# Mutating a nanobody against a KTSC domain

How does a binder grip a surface where small hydrophobic patches lie among charged side chains and exposed backbone? It must cover the greasy parts while giving any polar group it buries a partner. That is the problem posed by this KTSC domain-containing protein from an unclassified Hydrogenophaga.

Target sequence: MVLDAFACSDVRESSDVSRICYDKAERYMVIQLKTTNYHYCEIDAATVQGLLQASSKRQFFQTRIRGSGSDGPFDCRTHPIPKKYRQ

Starting nanobody: EVQLVESGGGLVQPGGSLRLSCAASGFKLSRYNLAWFRQAPGKEREGVSGIVLGLDLAYYADSVKGRFTISSDNAKNTVYLQMNSLRPEDTAVYYCARAGPSSTRVLIVSGMEYWGKGTLVTVSS

A model of the two together, with the target as the first chain:
């Protein structure tokens, strides 16, 4: 993950979610759960805004963003990773 | 030292507009989350608008959506609140606030670490 090209916000109010990075133009999010980064693709700003304001970011993430894992609504295995972030 | 200084308040007729400014010093604006709150006489301080500057995401209380716009100018280290279509119920002292480190809930009073002294906005005929 290239942090210099990617806007991030650290999170302290959650025991699980420690950092959220989002590129609004590319609709691309990386979320750090404890020490592990996970990425999500074609994710709209409204969903990320909801995550940031949620009283339980873990629960919001699990139900609204991750969903069924590889069958989830923003999984990068079925939604293209922006060219800017491909290795 | 962290300071937040609000300006731009005043008396305005219903339907009018005002632009509030919050000049920040002692920290770089772009690394923090900032918000506007207001408190009318006899009422609790309430969140009006906030911005997660690191992600460029803005938030608005339902009562002001479509009428108020939050913005920032990092070169001037200043946050703005453009208030349009003002109503008498918008009358309040408006406060600029900076959230604590890594606090992303920008409309919640308990999330704020530093407060300005406020600027009075009066909307009256």

Structures and binding effects here are computed, not measured, and may be mistaken. Numbering runs sequentially along each chain, without an antibody scheme.

The nanobody meets the target through two loops, CDR2 (around positions 52–59) and CDR3 (around 102–107). Every mutation is in the nanobody, and each mutant is made from the reference, the best design so far.

## S102→G

S102 lies against target D10, V11 and R12, bonding backbone to backbone with R12. How does S102→G affect complex formation?

Prediction: Complex formation is strongly favoured, and this mutant becomes the reference. Glycine gives up the packing but keeps the hydrogen bond, perhaps letting the backbones meet with less strain.

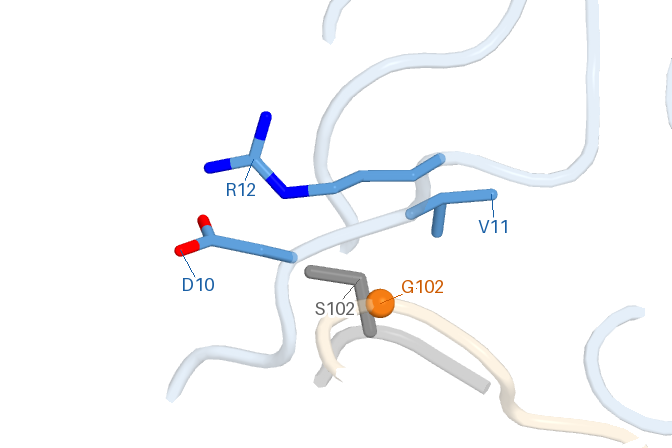
S102→G beside target D10, V11 and R12, with the old side chain gray, the new orange and the target blue. In every panel, a dashed line is a polar contact in that particular model; the text follows the consensus of the predictions, so the two can differ.

## L107→F

L107 only grazes target Q53. Does L107→F gain or lose affinity?

Prediction: Neither; computed affinity is about the same, and leucine stays. Phenylalanine also just brushes Q53. Polar contacts appear elsewhere, from binder D56 to target K24 and binder Y59 to target Q53, without evident benefit.

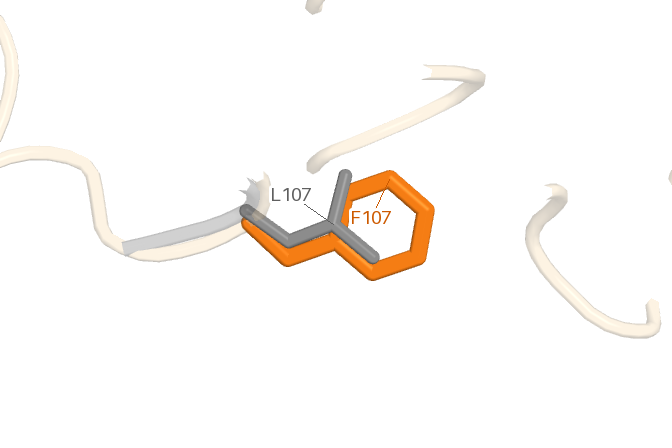
L107→F, with no target residue near enough to draw.

## Y59→R and T104→S

Y59 rests on target Q49 and Q53 and bonds to the Q49 backbone. T104 hydrogen-bonds with target E13, L52, Q53 and K57, and packs against L52. True or false: Y59→R with T104→S weakens binding.

Prediction: True, it is expected to be far weaker. No reliable complex emerges. Losing either the aromatic ring or threonine's methyl could be responsible.

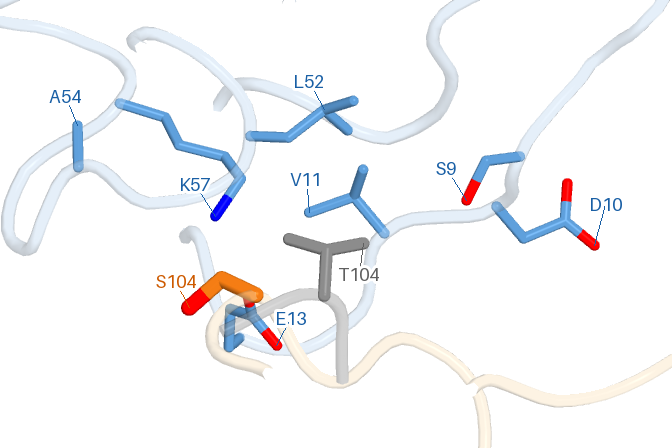
T104→S, overlaid on the reference pose, near target E13, L52 and K57.

## L55→R and G102→L

L55 nestles among target A7, C8, S9, Y22 and L52, while G102 bonds to target R12. Which binds more tightly, the L55→R, G102→L mutant or the reference?

Prediction: The reference, by a wide modelled margin. The mutant finds no convincing placement. Charge in a largely nonpolar patch and bulk beside the backbone bond are both plausible causes.

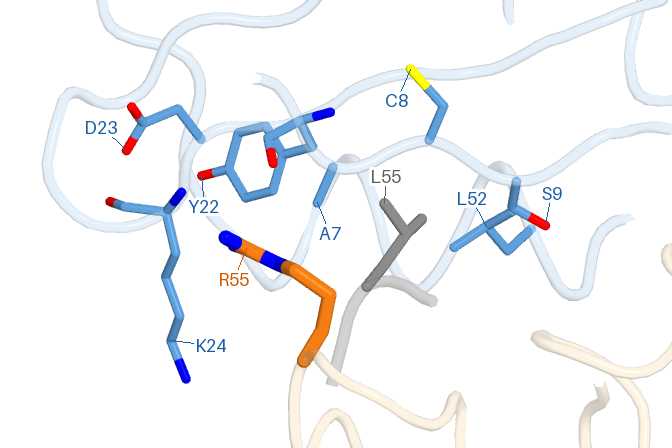
L55→R, overlaid on the reference pose, near target A7, C8, Y22 and L52.

## L55→W and R105→F

L55 occupies that same patch. R105 lies along target Q53 and S55 and bonds to the Q53 backbone. Would L55→W with R105→F improve the binder?

Prediction: Probably not; it looks much worse, with no dependable pose. Tryptophan may be too large, or phenylalanine may fail for lack of a hydrogen-bond donor.

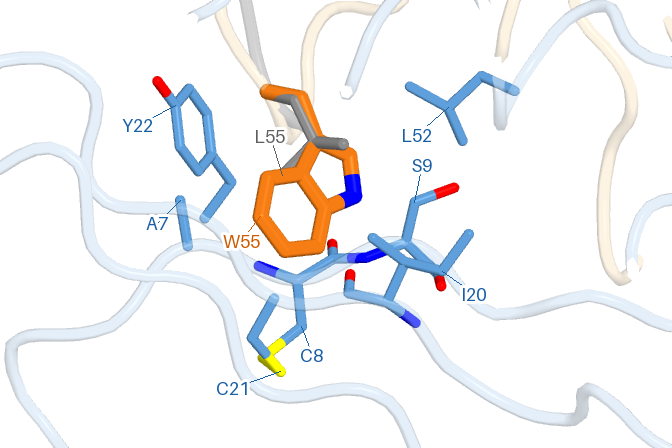
L55→W, overlaid on the reference pose, near target C8, Y22 and L52.

## R105→N

R105 touches target Q53 and S55. What does R105→N alone do to complex formation?

Prediction: Complex formation is disfavoured. Asparagine keeps the bond to the Q53 backbone but no longer reaches S55, suggesting that arginine's length matters.

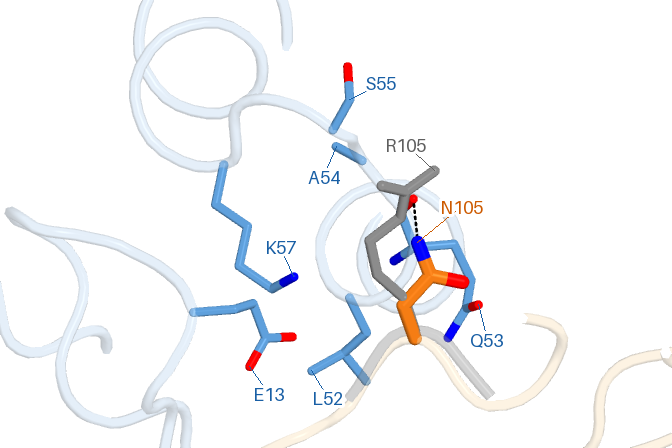
R105→N near target Q53, A54 and S55.

## V52→W and A58→P

Binder V52 scarcely reaches target S9 and Q53, and the A58 backbone bonds to target Q49. Does V52→W with A58→P gain or lose affinity?

Prediction: It gains a great deal of computed affinity, and both mutations enter the reference. W52 packs against target Q49 and L52, and P58 keeps the backbone bond. Binder L57 shifts from target Q49 to Y22, and T104 settles against target K57, although the Y59 bond to target Q49 and the T104 bond to target Q53 go. Tryptophan may fill a gap and proline may stiffen the loop, but their effects cannot be separated.

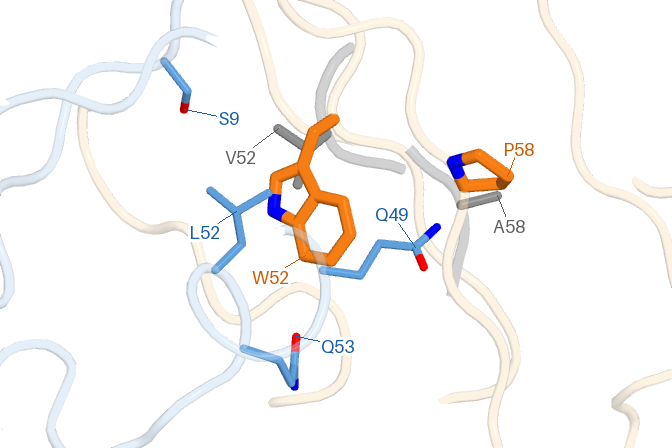
V52→W and A58→P near target Q49, L52 and Q53.

## G54→K

Binder G54 skims target A7 and C8. True or false: G54→K weakens binding.

Prediction: False, modelled binding is stronger, and this mutant becomes the reference. Lysine itself hardly contacts the target, but binder L57 regains target Q49 and L107 now packs against target Q53. The benefit may be indirect.

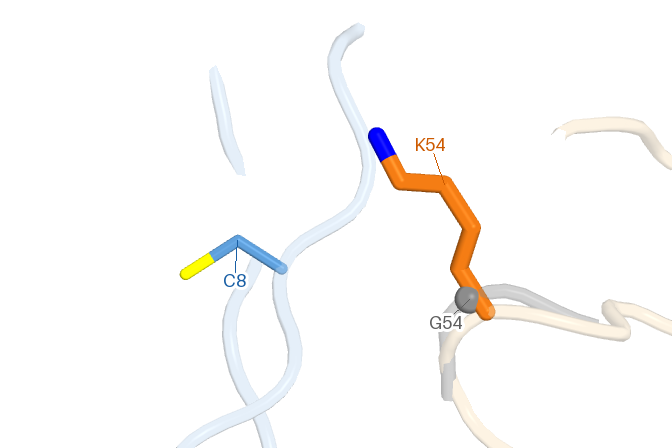
G54→K near target C8.

## Y59→L and R105→H

Y59 covers target Q49 and Q53, while R105 now spans target Q53, A54 and S55. Which binds more tightly, the Y59→L, R105→H mutant or the reference?

Prediction: The reference is expected to. L59 loses Q49, and binder L107 loses Q53. H105 bonds to the target's A54 backbone and K57, but keeps only the packing on Q53. The shorter side chains probably cover too little surface.

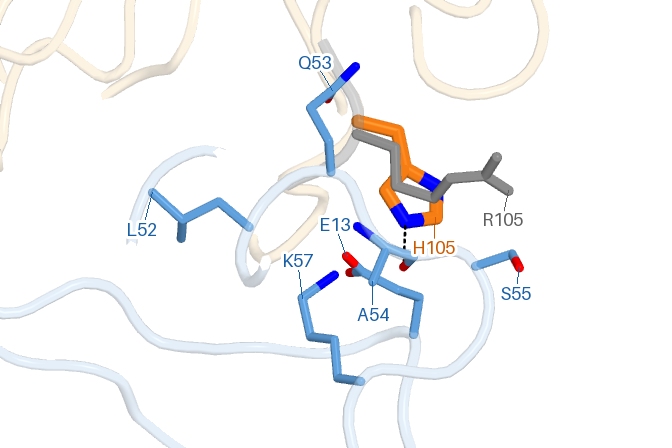
R105→H near target Q53, A54 and K57.

## L57→I and T104→V

Binder L57 touches target Y22 and Q49. The T104 side chain bonds to target E13, K57 and the L52 backbone. Would L57→I with T104→V improve the binder?

Prediction: Probably not; it looks far worse. I57 keeps its contacts and adds target V48. V104 packs against target V11 and K57 and retains a backbone bond to E13, but the side-chain bonds vanish. The missing hydroxyl is the likelier cause, though it is not tested alone.

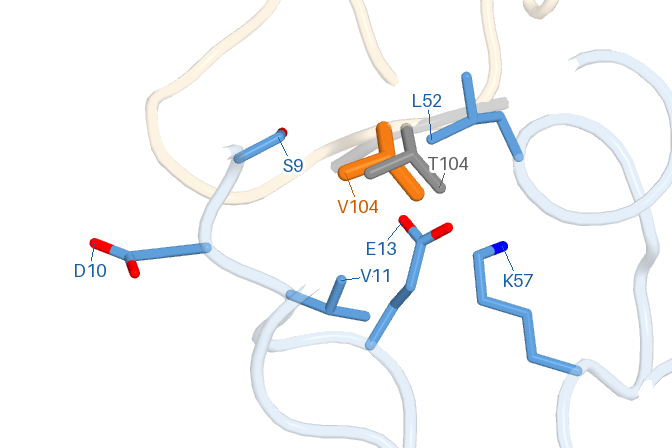
T104→V near target V11, E13, L52 and K57.

## L57→I and T104→L

L57 sits on target Y22 and Q49, and T104 between target E13, L52 and K57. How does L57→I with T104→L affect complex formation?

Prediction: Complex formation is strongly disfavoured, and no credible pose forms. Leucine lacks the hydroxyl and may also crowd the site, though isoleucine could contribute.

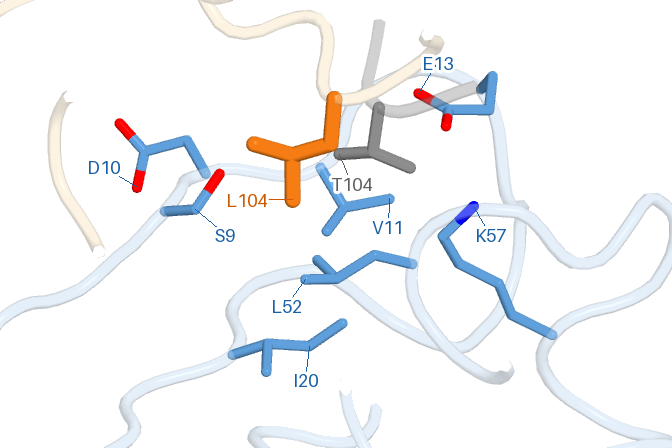
T104→L, overlaid on the reference pose, near target E13, L52 and K57.

## L55→T

In this reference, L55 contacts target A7, C8, S9 and L52. Does L55→T gain or lose affinity?

Prediction: It loses much of its computed affinity and has no settled position on the target. Threonine is probably too short and polar to fill the patch.

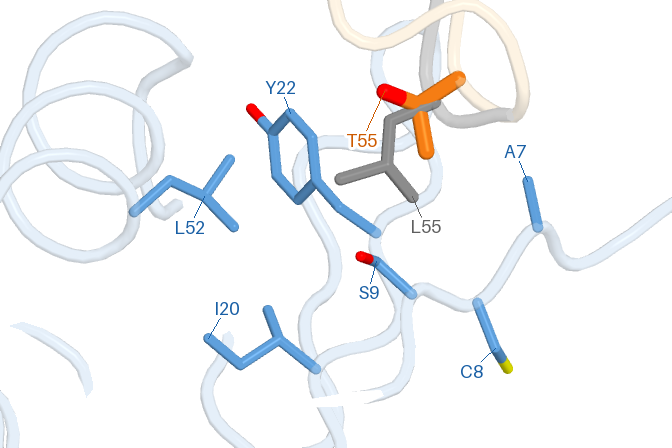
L55→T, overlaid on the reference pose, near target A7, C8, S9 and L52.

## T104→R

T104 links target E13, L52 and K57. True or false: T104→R weakens binding.

Prediction: True, it is expected to be much weaker, with no trustworthy complex. Arginine could in principle pair with E13, but it likely fits poorly and brings positive charge near K57.

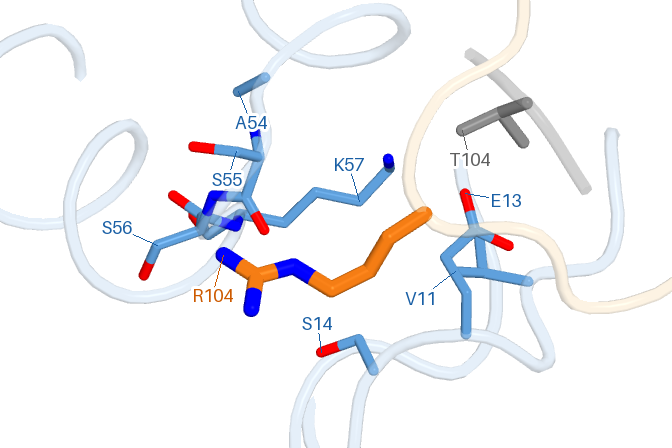
T104→R, overlaid on the reference pose, near target E13, S55 and K57.

## S103→G and R105→F

S103 is at the fringe of target E13, and R105 runs along target Q53 to S55. Which binds more tightly, the S103→G, R105→F mutant or the reference?

Prediction: The reference, by far, as the mutant cannot be modelled in a convincing pose. Phenylalanine cannot replace arginine's hydrogen bond, and glycine may loosen the loop.

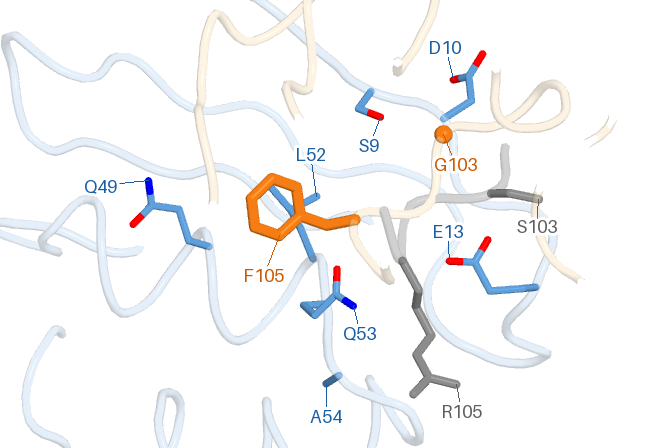
S103→G and R105→F, overlaid on the reference pose, near target E13, Q53 and A54.

## R105→Y

R105 bonds to the target's Q53 backbone and packs from there to S55. Would R105→Y improve the binder?

Prediction: Probably not; it looks much worse. Tyrosine abandons that stretch for target E13, while binder L55 loses target S9 and L107 loses target Q53. A rigid ring apparently cannot follow arginine's path.

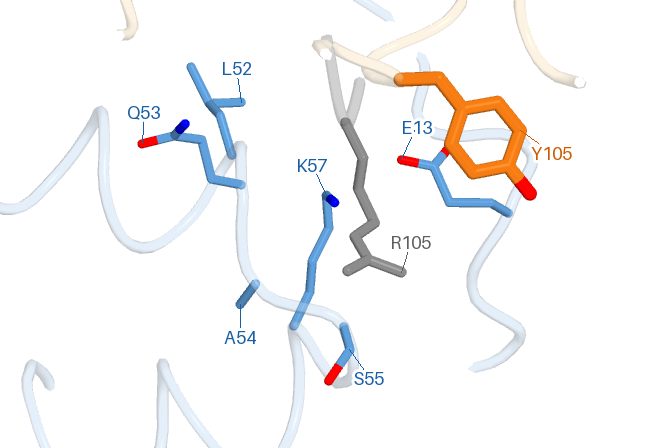
R105→Y near target E13, Q53 and S55.

## L55→V

L55 lies against target A7, C8, S9 and L52. What does L55→V do to complex formation?

Prediction: Complex formation is strongly disfavoured. Valine touches target Y22 and K24 instead, and binder W52 leaves target Q49 for A7, C8 and S9. Since both valine and threonine fare badly, leucine's reach and shape seem to matter beyond hydrophobicity.

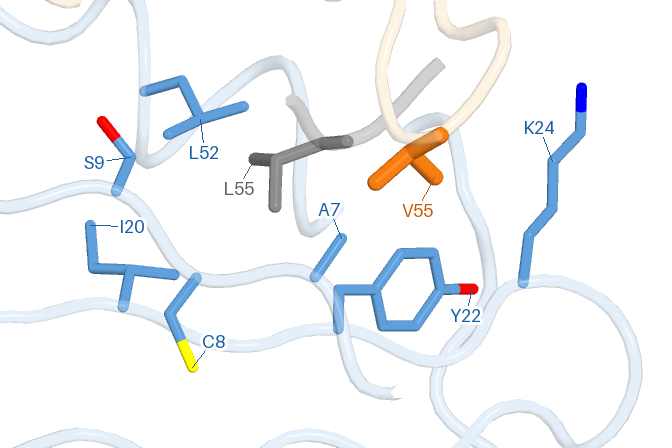
L55→V near target C8, Y22, K24 and L52.

## S103→R and T104→Y

S103 barely meets target E13, whereas T104 bonds to target E13, L52 and K57. Does S103→R with T104→Y gain or lose affinity?

Prediction: It loses computed affinity heavily, and no reliable pose results. Tyrosine's hydroxyl probably sits too far out to replace threonine's, though arginine's share is unknown.

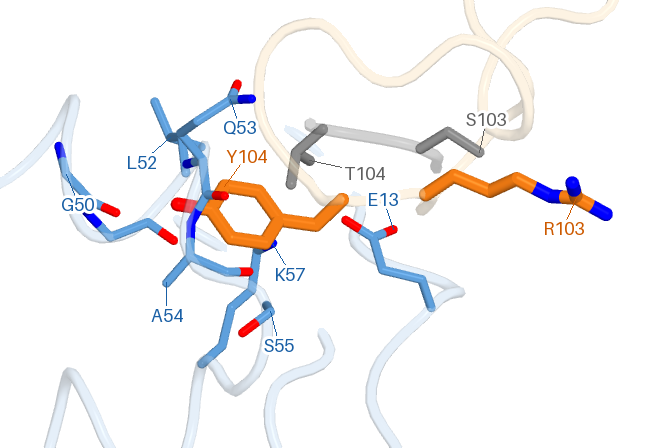
S103→R and T104→Y, overlaid on the reference pose, near target E13, L52 and K57.

## R105→L and L107→S

R105 and L107 both pack against target Q53, and R105 also bonds to its backbone. True or false: R105→L with L107→S weakens binding.

Prediction: True, modelled binding is far weaker. L105 touches target E13 and Q53 without the hydrogen bond, S107 makes no lasting contact, and binder Y59 loses target Q49. Both mutations probably loosen the hold around Q53.

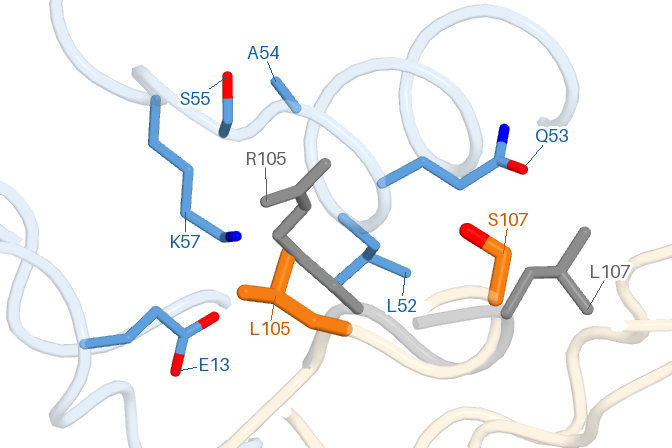
R105→L and L107→S near target E13, Q53 and S55.

## What the target wants

The best design carries S102→G, V52→W, A58→P and G54→K, and is predicted to bind far better than the start.

Final nanobody: EVQLVESGGGLVQPGGSLRLSCAASGFKLSRYNLAWFRQAPGKEREGVSGIWLKLDLPYYADSVKGRFTISSDNAKNTVYLQMNSLRPEDTAVYYCARAGPGSTRVLIVSGMEYWGKGTLVTVSS

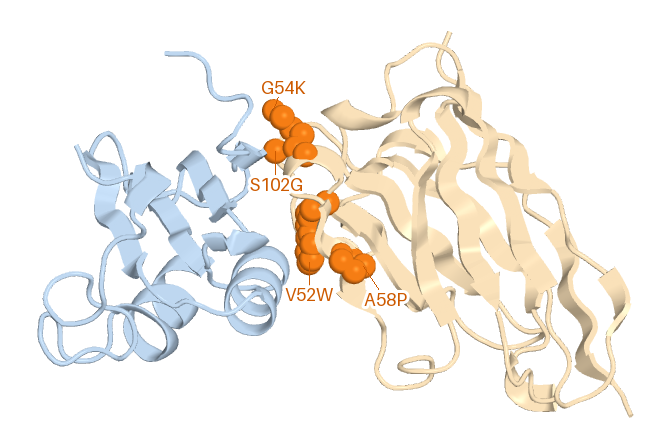
The final complex, with the target pale blue, the binder pale orange and the changed side chains as orange spheres.

In CDR2, the predictions favour leucine at 55, against target A7, C8, S9 and L52. They favour W52 together with P58 beside target Q49, and lysine at 54, whose role is unclear. Binder L57 and Y59 add packing around Q49, and D56 forms a salt bridge with target K24, a role no mutant tests.

In CDR3, they favour glycine at 102, bonding to the backbone of target R12, and threonine at 104, whose compact hydroxyl-bearing side chain links target E13, L52 and K57. Position 105 suits arginine, a long, flexible donor lying along target Q53 to S55. Binder V106 bonds to Q53 through its backbone, and phenylalanine at 107 offers no gain over leucine.

The predictions argue against short, β-branched residues at 55, bulky or hydroxyl-free ones at 104, and shorter or aromatic ones at 105. Every mutant that alters one of these positions, alone or with a partner, is computed to bind less well.